# A nanobody against a bacterial KilA-N domain-containing protein

The target was a bacterial KilA-N domain-containing protein: MAKITVQKTDVTILKINDTDYISLTDIAKYKTTDANAVIANWLRNRMTIEYLGLWEILYNPHFKPLEFEGFKKEAGLNAFTLSPQKWIETTCAIGIISKSGRYGGTFAHKDIAFKFASWISVEFELYIVKERIDSSN

The starting nanobody, numbered sequentially along its chain, was: EVQLVESGGGLVQAGGSLRLSCAASGSIGSILRMGWYRQAPGKQRVVVASIVRDDEIAYSNSVKGRFTISRDNAKNTVYLQMNSLKPEDTAVYYCWLFLEDMELYWGQGTQVTVSS

Co-folded model of the target and the binder:
Amino acid sequence: MAKITVQKTDVTILKINDTDYISLTDIAKYKTTDANAVIANWLRNRMTIEYLGLWEILYNPHFKPLEFEGFKKEAGLNAFTLSPQKWIETTCAIGIISKSGRYGGTFAHKDIAFKFASWISVEFELYIVKERIDSSN
Amino acid sequence: EVQLVESGGGLVQAGGSLRLSCAASGSIGSILRMGWYRQAPGKQRVVVASIVRDDEIAYSNSVKGRFTISRDNAKNTVYLQMNSLKPEDTAVYYCWLFLEDMELYWGQGTQVTVSS
Repeated sequence: MAKITVQKTDVTILKINDTDYISLTDIAKYKTTDANAVIANWLRNRMTIEYLGLWEILYNPHFKPLEFEGFKKEAGLNAFTLSPQKWIETTCAIGIISKSGRYGGTFAHKDIAFKFASWISVEFELYIVKERIDSSN
Repeated sequence: EVQLVESGGGLVQAGGSLRLSCAASGSIGSILRMGWYRQAPGKQRVVVASIVRDDEIAYSNSVKGRFTISRDNAKNTVYLQMNSLKPEDTAVYYCWLFLEDMELYWGQGTQVTVSS
């Protein structure tokens, strides 16, 4: 487990099977102390759901496209909410993971974390690109 | 415009084999990902097998070692070879494709019935 610092925010990086996962919880703390609320708002967005699902379709043979289509139809509706746990459990997604405990939170594959960061701020997005966090390829 | 047609289903005795085909027609472009779901009577539709990119393949635990998914890009067709069939494999089998237009397409389903 490693950390990077972006604009005075420490961001945790996990390596799982040679893949970097970046803490969305830590990125959200750049904007607010209520990281779960920010992540939940991001997940309500139809374009977010589409990006998550397309990434999984391209990279995850265990991903369930039928269940993804169900969420895609609901995304953006007034009553729609989606937690990271429900997304993962329903679709078998691997692009987002949840860890419990004091140092836990929501983590995402670097591609997905990039999309979350750009939704938070342009400055954060540019920093992640420049810091070569995606150079492990 | 894009249509998927499954074929190759039918009635077979336990221990037997079937080969399902799913042919795509229309202006389909490149196929990015493909797979099969099945729906047993009274149950939800569940994953059977899928192919990601050239050779990343996943099978459900219940079919691993017995079923083989493959594709023929020249014919825009995906196959499911089903060996050592069991009565619990009885279901409607649906193919799906994900194409260059970033859309999912579903077949109409083909019935497979495995008798004891």

All structures and effects on binding described here were computed, not measured.

## CDR3 and CDR1 along the target's helices and loop

The first step was E103->L in the binder's CDR3, and predicted binding was sharply reduced. E103 had only grazed target K72, yet with leucine the complex could not be modelled with confidence. So faint a contact did not explain the loss, and the starting design remained the running best.

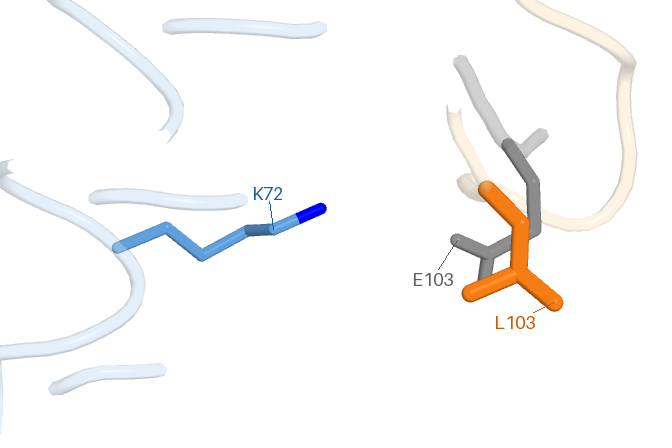
Binder E103->L beside target K72, with the old side chain in gray, the new one in orange and target residues in blue. In every panel, a dashed line is a polar contact in that particular model; some don't hold up in repeat predictions, and the text doesn't count them.

In CDR1, R33->K left predicted binding essentially unchanged. Arginine had hydrogen-bonded to the backbone of target I57, N60, P61 and F63. Lysine kept only the bond to N60 but still lay against I57 and P61, while binder V47 lost touch with target K64. The full hydrogen-bond network therefore seemed dispensable. Lysine was not adopted.

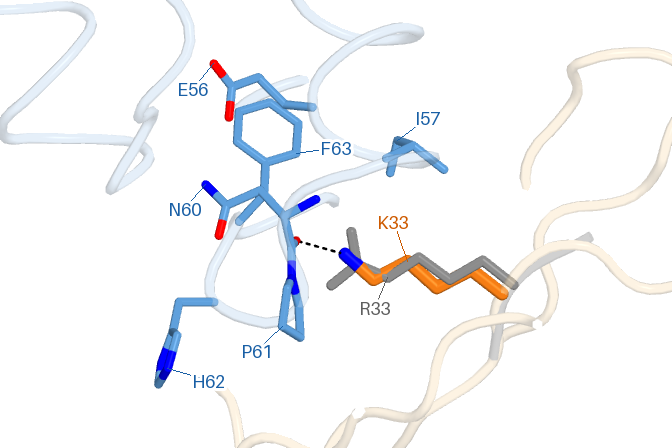
Binder R33->K with target I57, N60, P61 and F63.

W96->I, in CDR3, greatly reduced predicted binding and was dropped. The tryptophan had rested on target P65, and with isoleucine no reliable binding arrangement emerged. Proline rings sit well against aromatic faces, and a short, branched side chain probably could not offer the same surface.

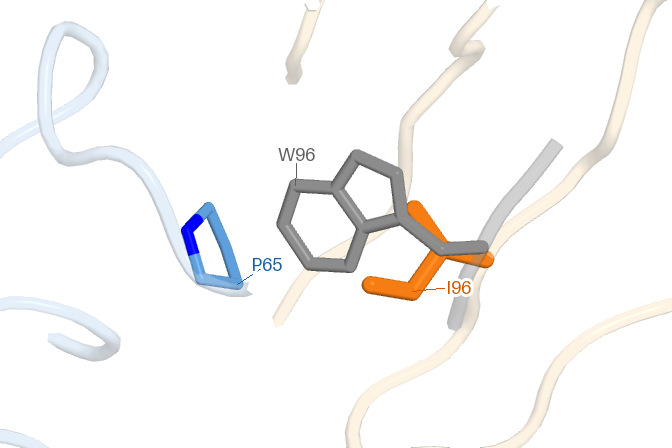
Binder W96->I next to target P65.

## CDR2 near target L58 and Y59

Predicted binding improved with E56->R in the binder's CDR2. Glutamate had merely brushed target Y59 and P61, whereas arginine lay against both and hydrogen-bonded to the Y59 backbone. Y59 ends a helix, where free carbonyls would plausibly suit a long, positive donor better than an acid. This design became the running best.

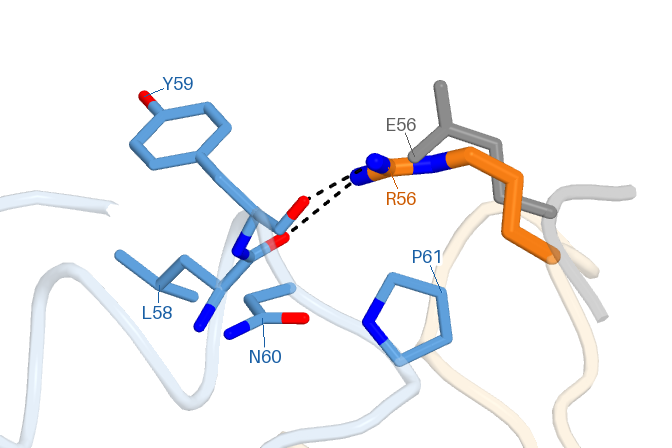
Binder E56->R with target L58, Y59, N60 and P61.

Nearby, R53->K made no appreciable difference to predicted binding and was not kept. Arginine had skimmed target L58, and lysine found no lasting partner, as might be expected at the rim of an interface. A hydrogen bond from the backbone of binder M102 to target K72 also disappeared, at no evident cost.

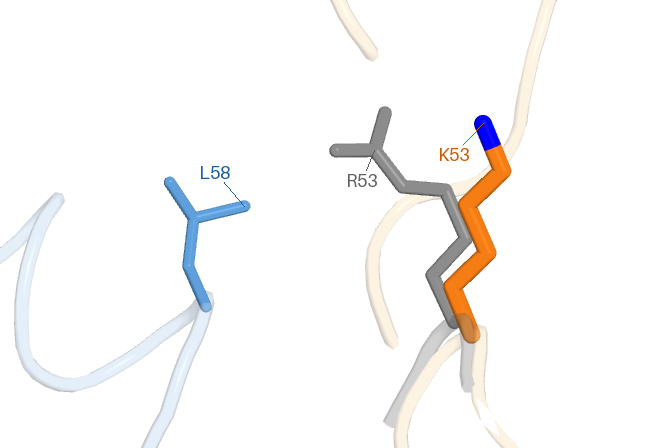
Binder R53->K near target L58.

## Around target P61 and P65

The CDR3 substitution L104->Y reduced predicted binding severely. Leucine had fitted against target P65 and E69, but the tyrosine variant could not be placed confidently on the target. The longer, rigid ring may have been too much for that space. L104 stayed.

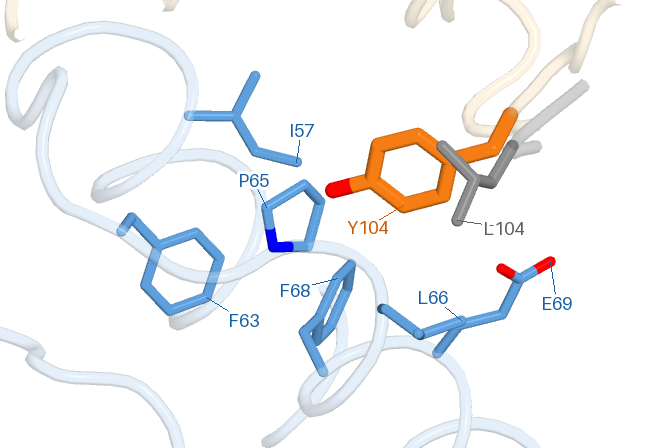
Binder L104->Y among target I57, F63, P65, L66, F68 and E69.

With A58->G in CDR2, predicted binding improved. The alanine had pressed against target P61 and H62, and glycine hardly reached either. Removing the methyl group may have eased crowding against this target loop or let the binder's backbone settle differently. G58 joined R56 in the running best.

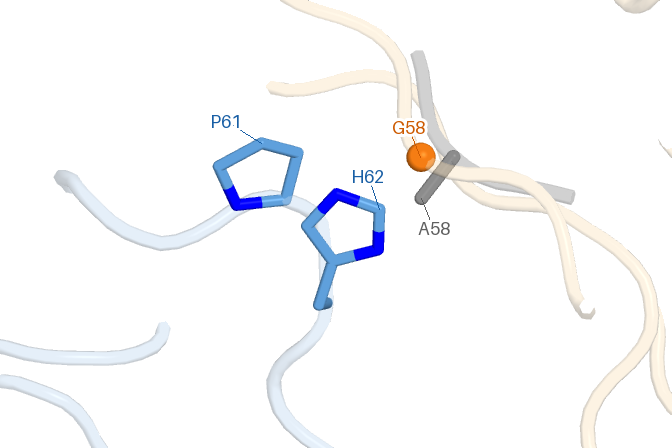
Binder A58->G facing target P61 and H62.

S50->M, also in CDR2, reduced predicted binding and was set aside. Methionine exchanged serine's hydrogen bond to the target P61 backbone for contact with H62, F63 and P65. Binder M102 and L104 also picked up target F68 and L66, respectively. However, binder L32 left target L58, and binder R33 lost its hold on P61. The added bulk seemed to disturb neighbouring contacts that were worth more than the new ones.

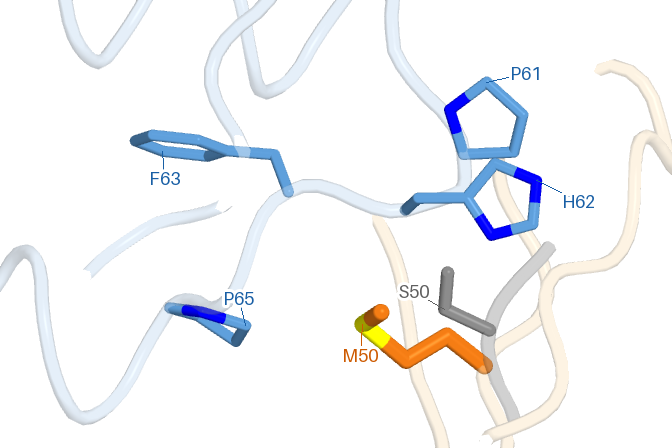
Binder S50->M with target P61, H62, F63 and P65.

## The aromatic residues of CDR3

After F98->Y, predicted binding was about the same. Either ring lay against target I57 and F68, and the added hydroxyl gained no hydrogen bond to the target. There was apparently room for it but little use, and the running best kept phenylalanine.

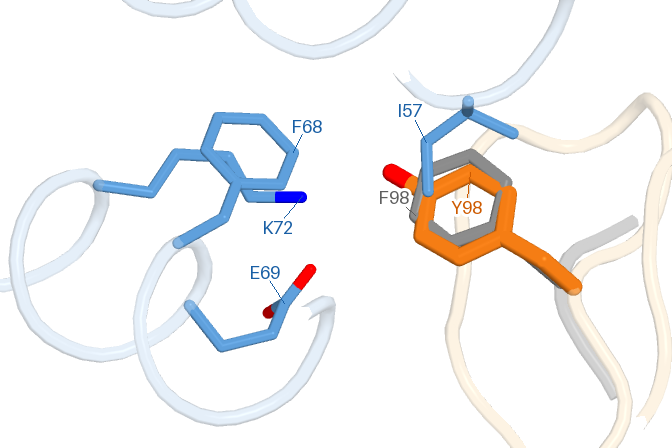
Binder F98->Y with target I57, F68, E69 and K72.

The next step, W96->L, brought a large reduction in predicted binding. As with isoleucine, replacing the indole that met target P65 left no trustworthy model of the complex. That differently branched aliphatic residues fared alike suggested that hydrophobicity was not enough, and that tryptophan's size or flat face mattered. W96 was retained.

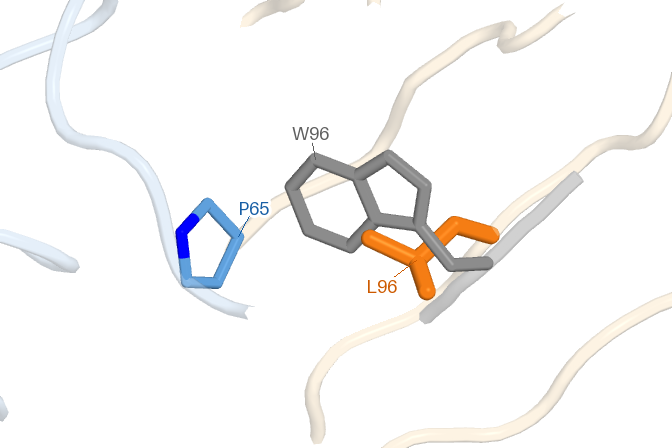
Binder W96->L next to target P65.

F98->L strongly reduced predicted binding and was discarded. Leucine still reached target I57 but no longer met F68. Since phenylalanine and tyrosine had each spanned the pair, the likely requirement was a ring able to bridge this hydrophobic patch between the target's helices.

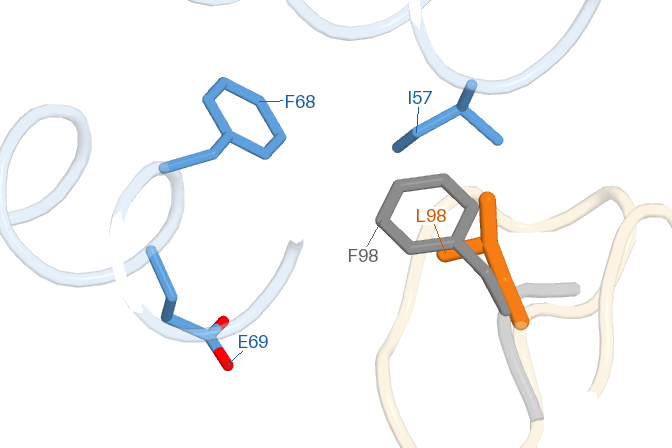
Binder F98->L with target I57, F68 and E69.

## CDR2 and CDR1 at the target's connecting loop

In CDR2, V52->I left predicted binding effectively unchanged. Valine had touched target L58 and P61, and isoleucine extended that footprint to Y59 and N60. The wider contact brought no evident benefit, so valine stayed.

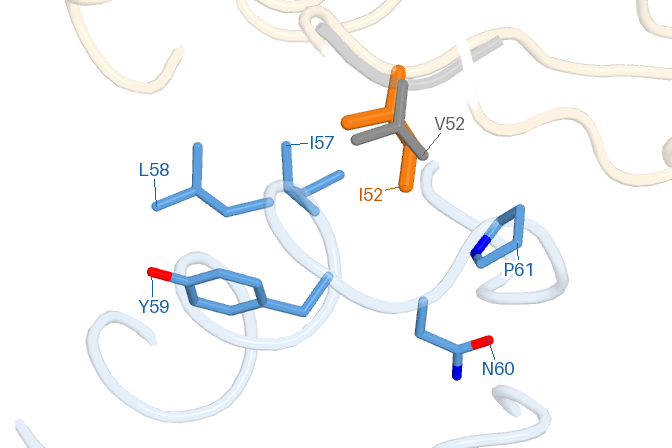
Binder V52->I alongside target L58, Y59, N60 and P61.

Predicted binding was sharply reduced by R56->V. In the running best, arginine lay along target Y59 and hydrogen-bonded to the backbone of L58 and Y59. Valine touched only P61, and a new salt bridge between binder E103 and target K72 did not compensate. Like the original glutamate, valine has no side-chain donor for the end of that helix, which probably explained arginine's advantage. R56 remained.

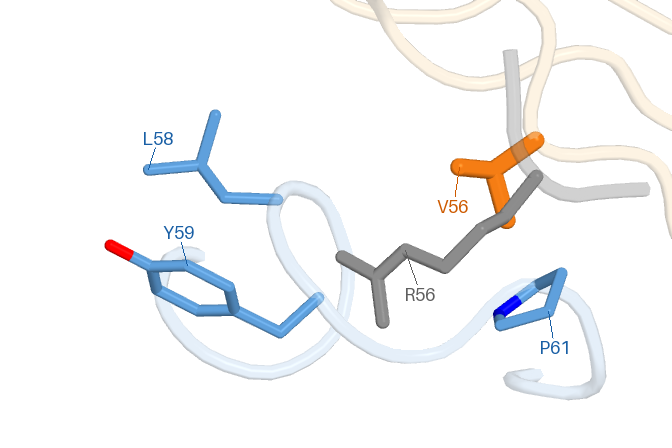
Binder R56->V with target L58, Y59 and P61.

G58->S greatly reduced predicted binding. Serine made firmer contact with target P61 and H62 than glycine had, and even hydrogen-bonded to H62. With alanine and serine both behind glycine, this position appeared to need clearance or backbone freedom more than another interaction. Glycine was kept.

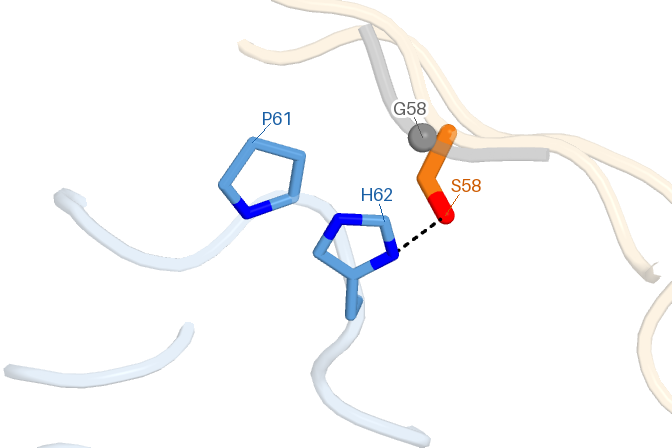
Binder G58->S facing target P61 and H62.

Back in CDR1, R33->M improved predicted binding and was carried into the running best. Arginine's hydrogen bonds to the backbone of target E56, I57, N60, P61 and F63 all went, as did the bond from binder S50 to P61. Methionine preserved the packing against I57 and P61 and extended it to F63. Those side chains are nonpolar, so methionine plausibly filled the site without the cost of stripping water from a charge. Lysine, which had changed little, would still have paid that cost.

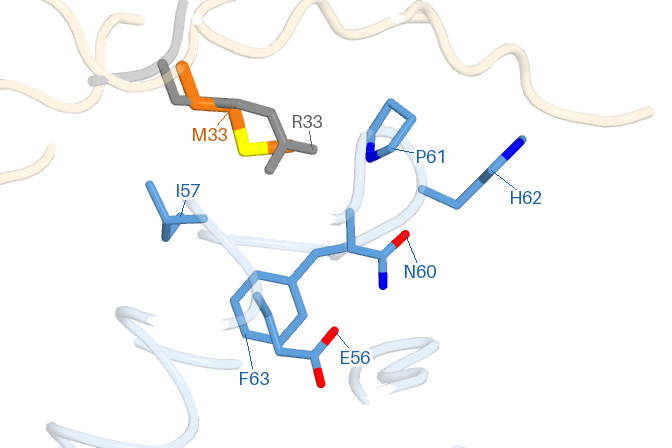
Binder R33->M with target E56, I57, N60, P61 and F63.

D55->G, in CDR2, left predicted binding much as it was. Neither aspartate nor glycine made a persistent contact with the target, consistent with a position outside the interface. The substitution was not carried forward.

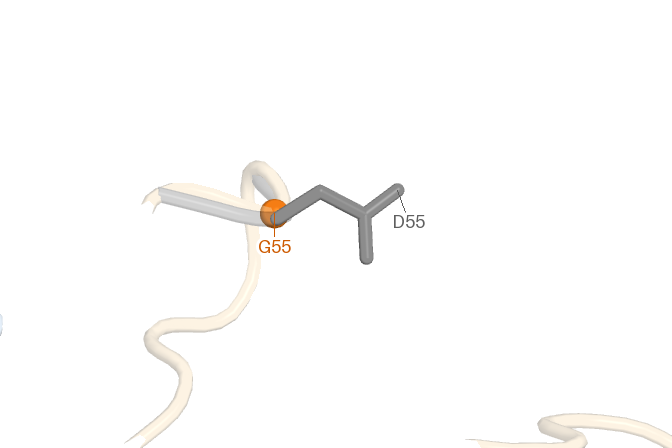
Binder D55->G, with no target residue near enough to be drawn.

## The interface as a whole

The best design overall combined R33->M, E56->R and A58->G. Its predicted binding was greatly improved over the start, and its interface was modelled with confidence.

Its sequence was: EVQLVESGGGLVQAGGSLRLSCAASGSIGSILMMGWYRQAPGKQRVVVASIVRDDRIGYSNSVKGRFTISRDNAKNTVYLQMNSLKPEDTAVYYCWLFLEDMELYWGQGTQVTVSS

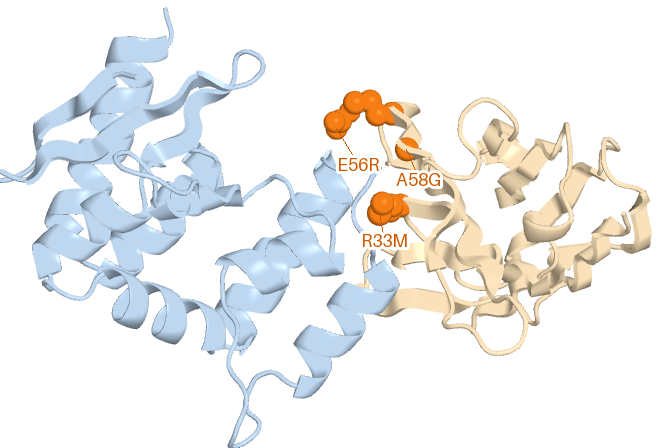
The whole final complex, with the target in pale blue, the binder in pale orange and the side chains that differ from the start as orange spheres.

Against this target, the predictions favored a largely nonpolar centre: binder W96 on target P65, an aromatic ring at binder position 98 across target I57 and F68, binder L104 against target P65 and E69, and binder M33 on target I57, P61 and F63. The binder's framework residues Y37, R45, V47 and W106 covered target K64 to E67, while its L32 and M102 met the helix bearing target L54 and L58. None of these supporting residues was varied, so their preferences remained unknown.

In CDR2, the predictions favored arginine at position 56, donating to the target backbone at Y59, and glycine at position 58, opposite target P61 and H62. They were indifferent to the substitutions tried at binder positions 52, 53 and 55. They argued against aliphatic replacements for the binder's rings at 96 and 98, extra bulk at 50, 58 or 104, valine or glutamate at 56, and leucine at 103. Added contacts and hydrogen bonds were unreliable guides to predicted binding, which seemed to depend more on whether a side chain's size and polarity suited its surroundings.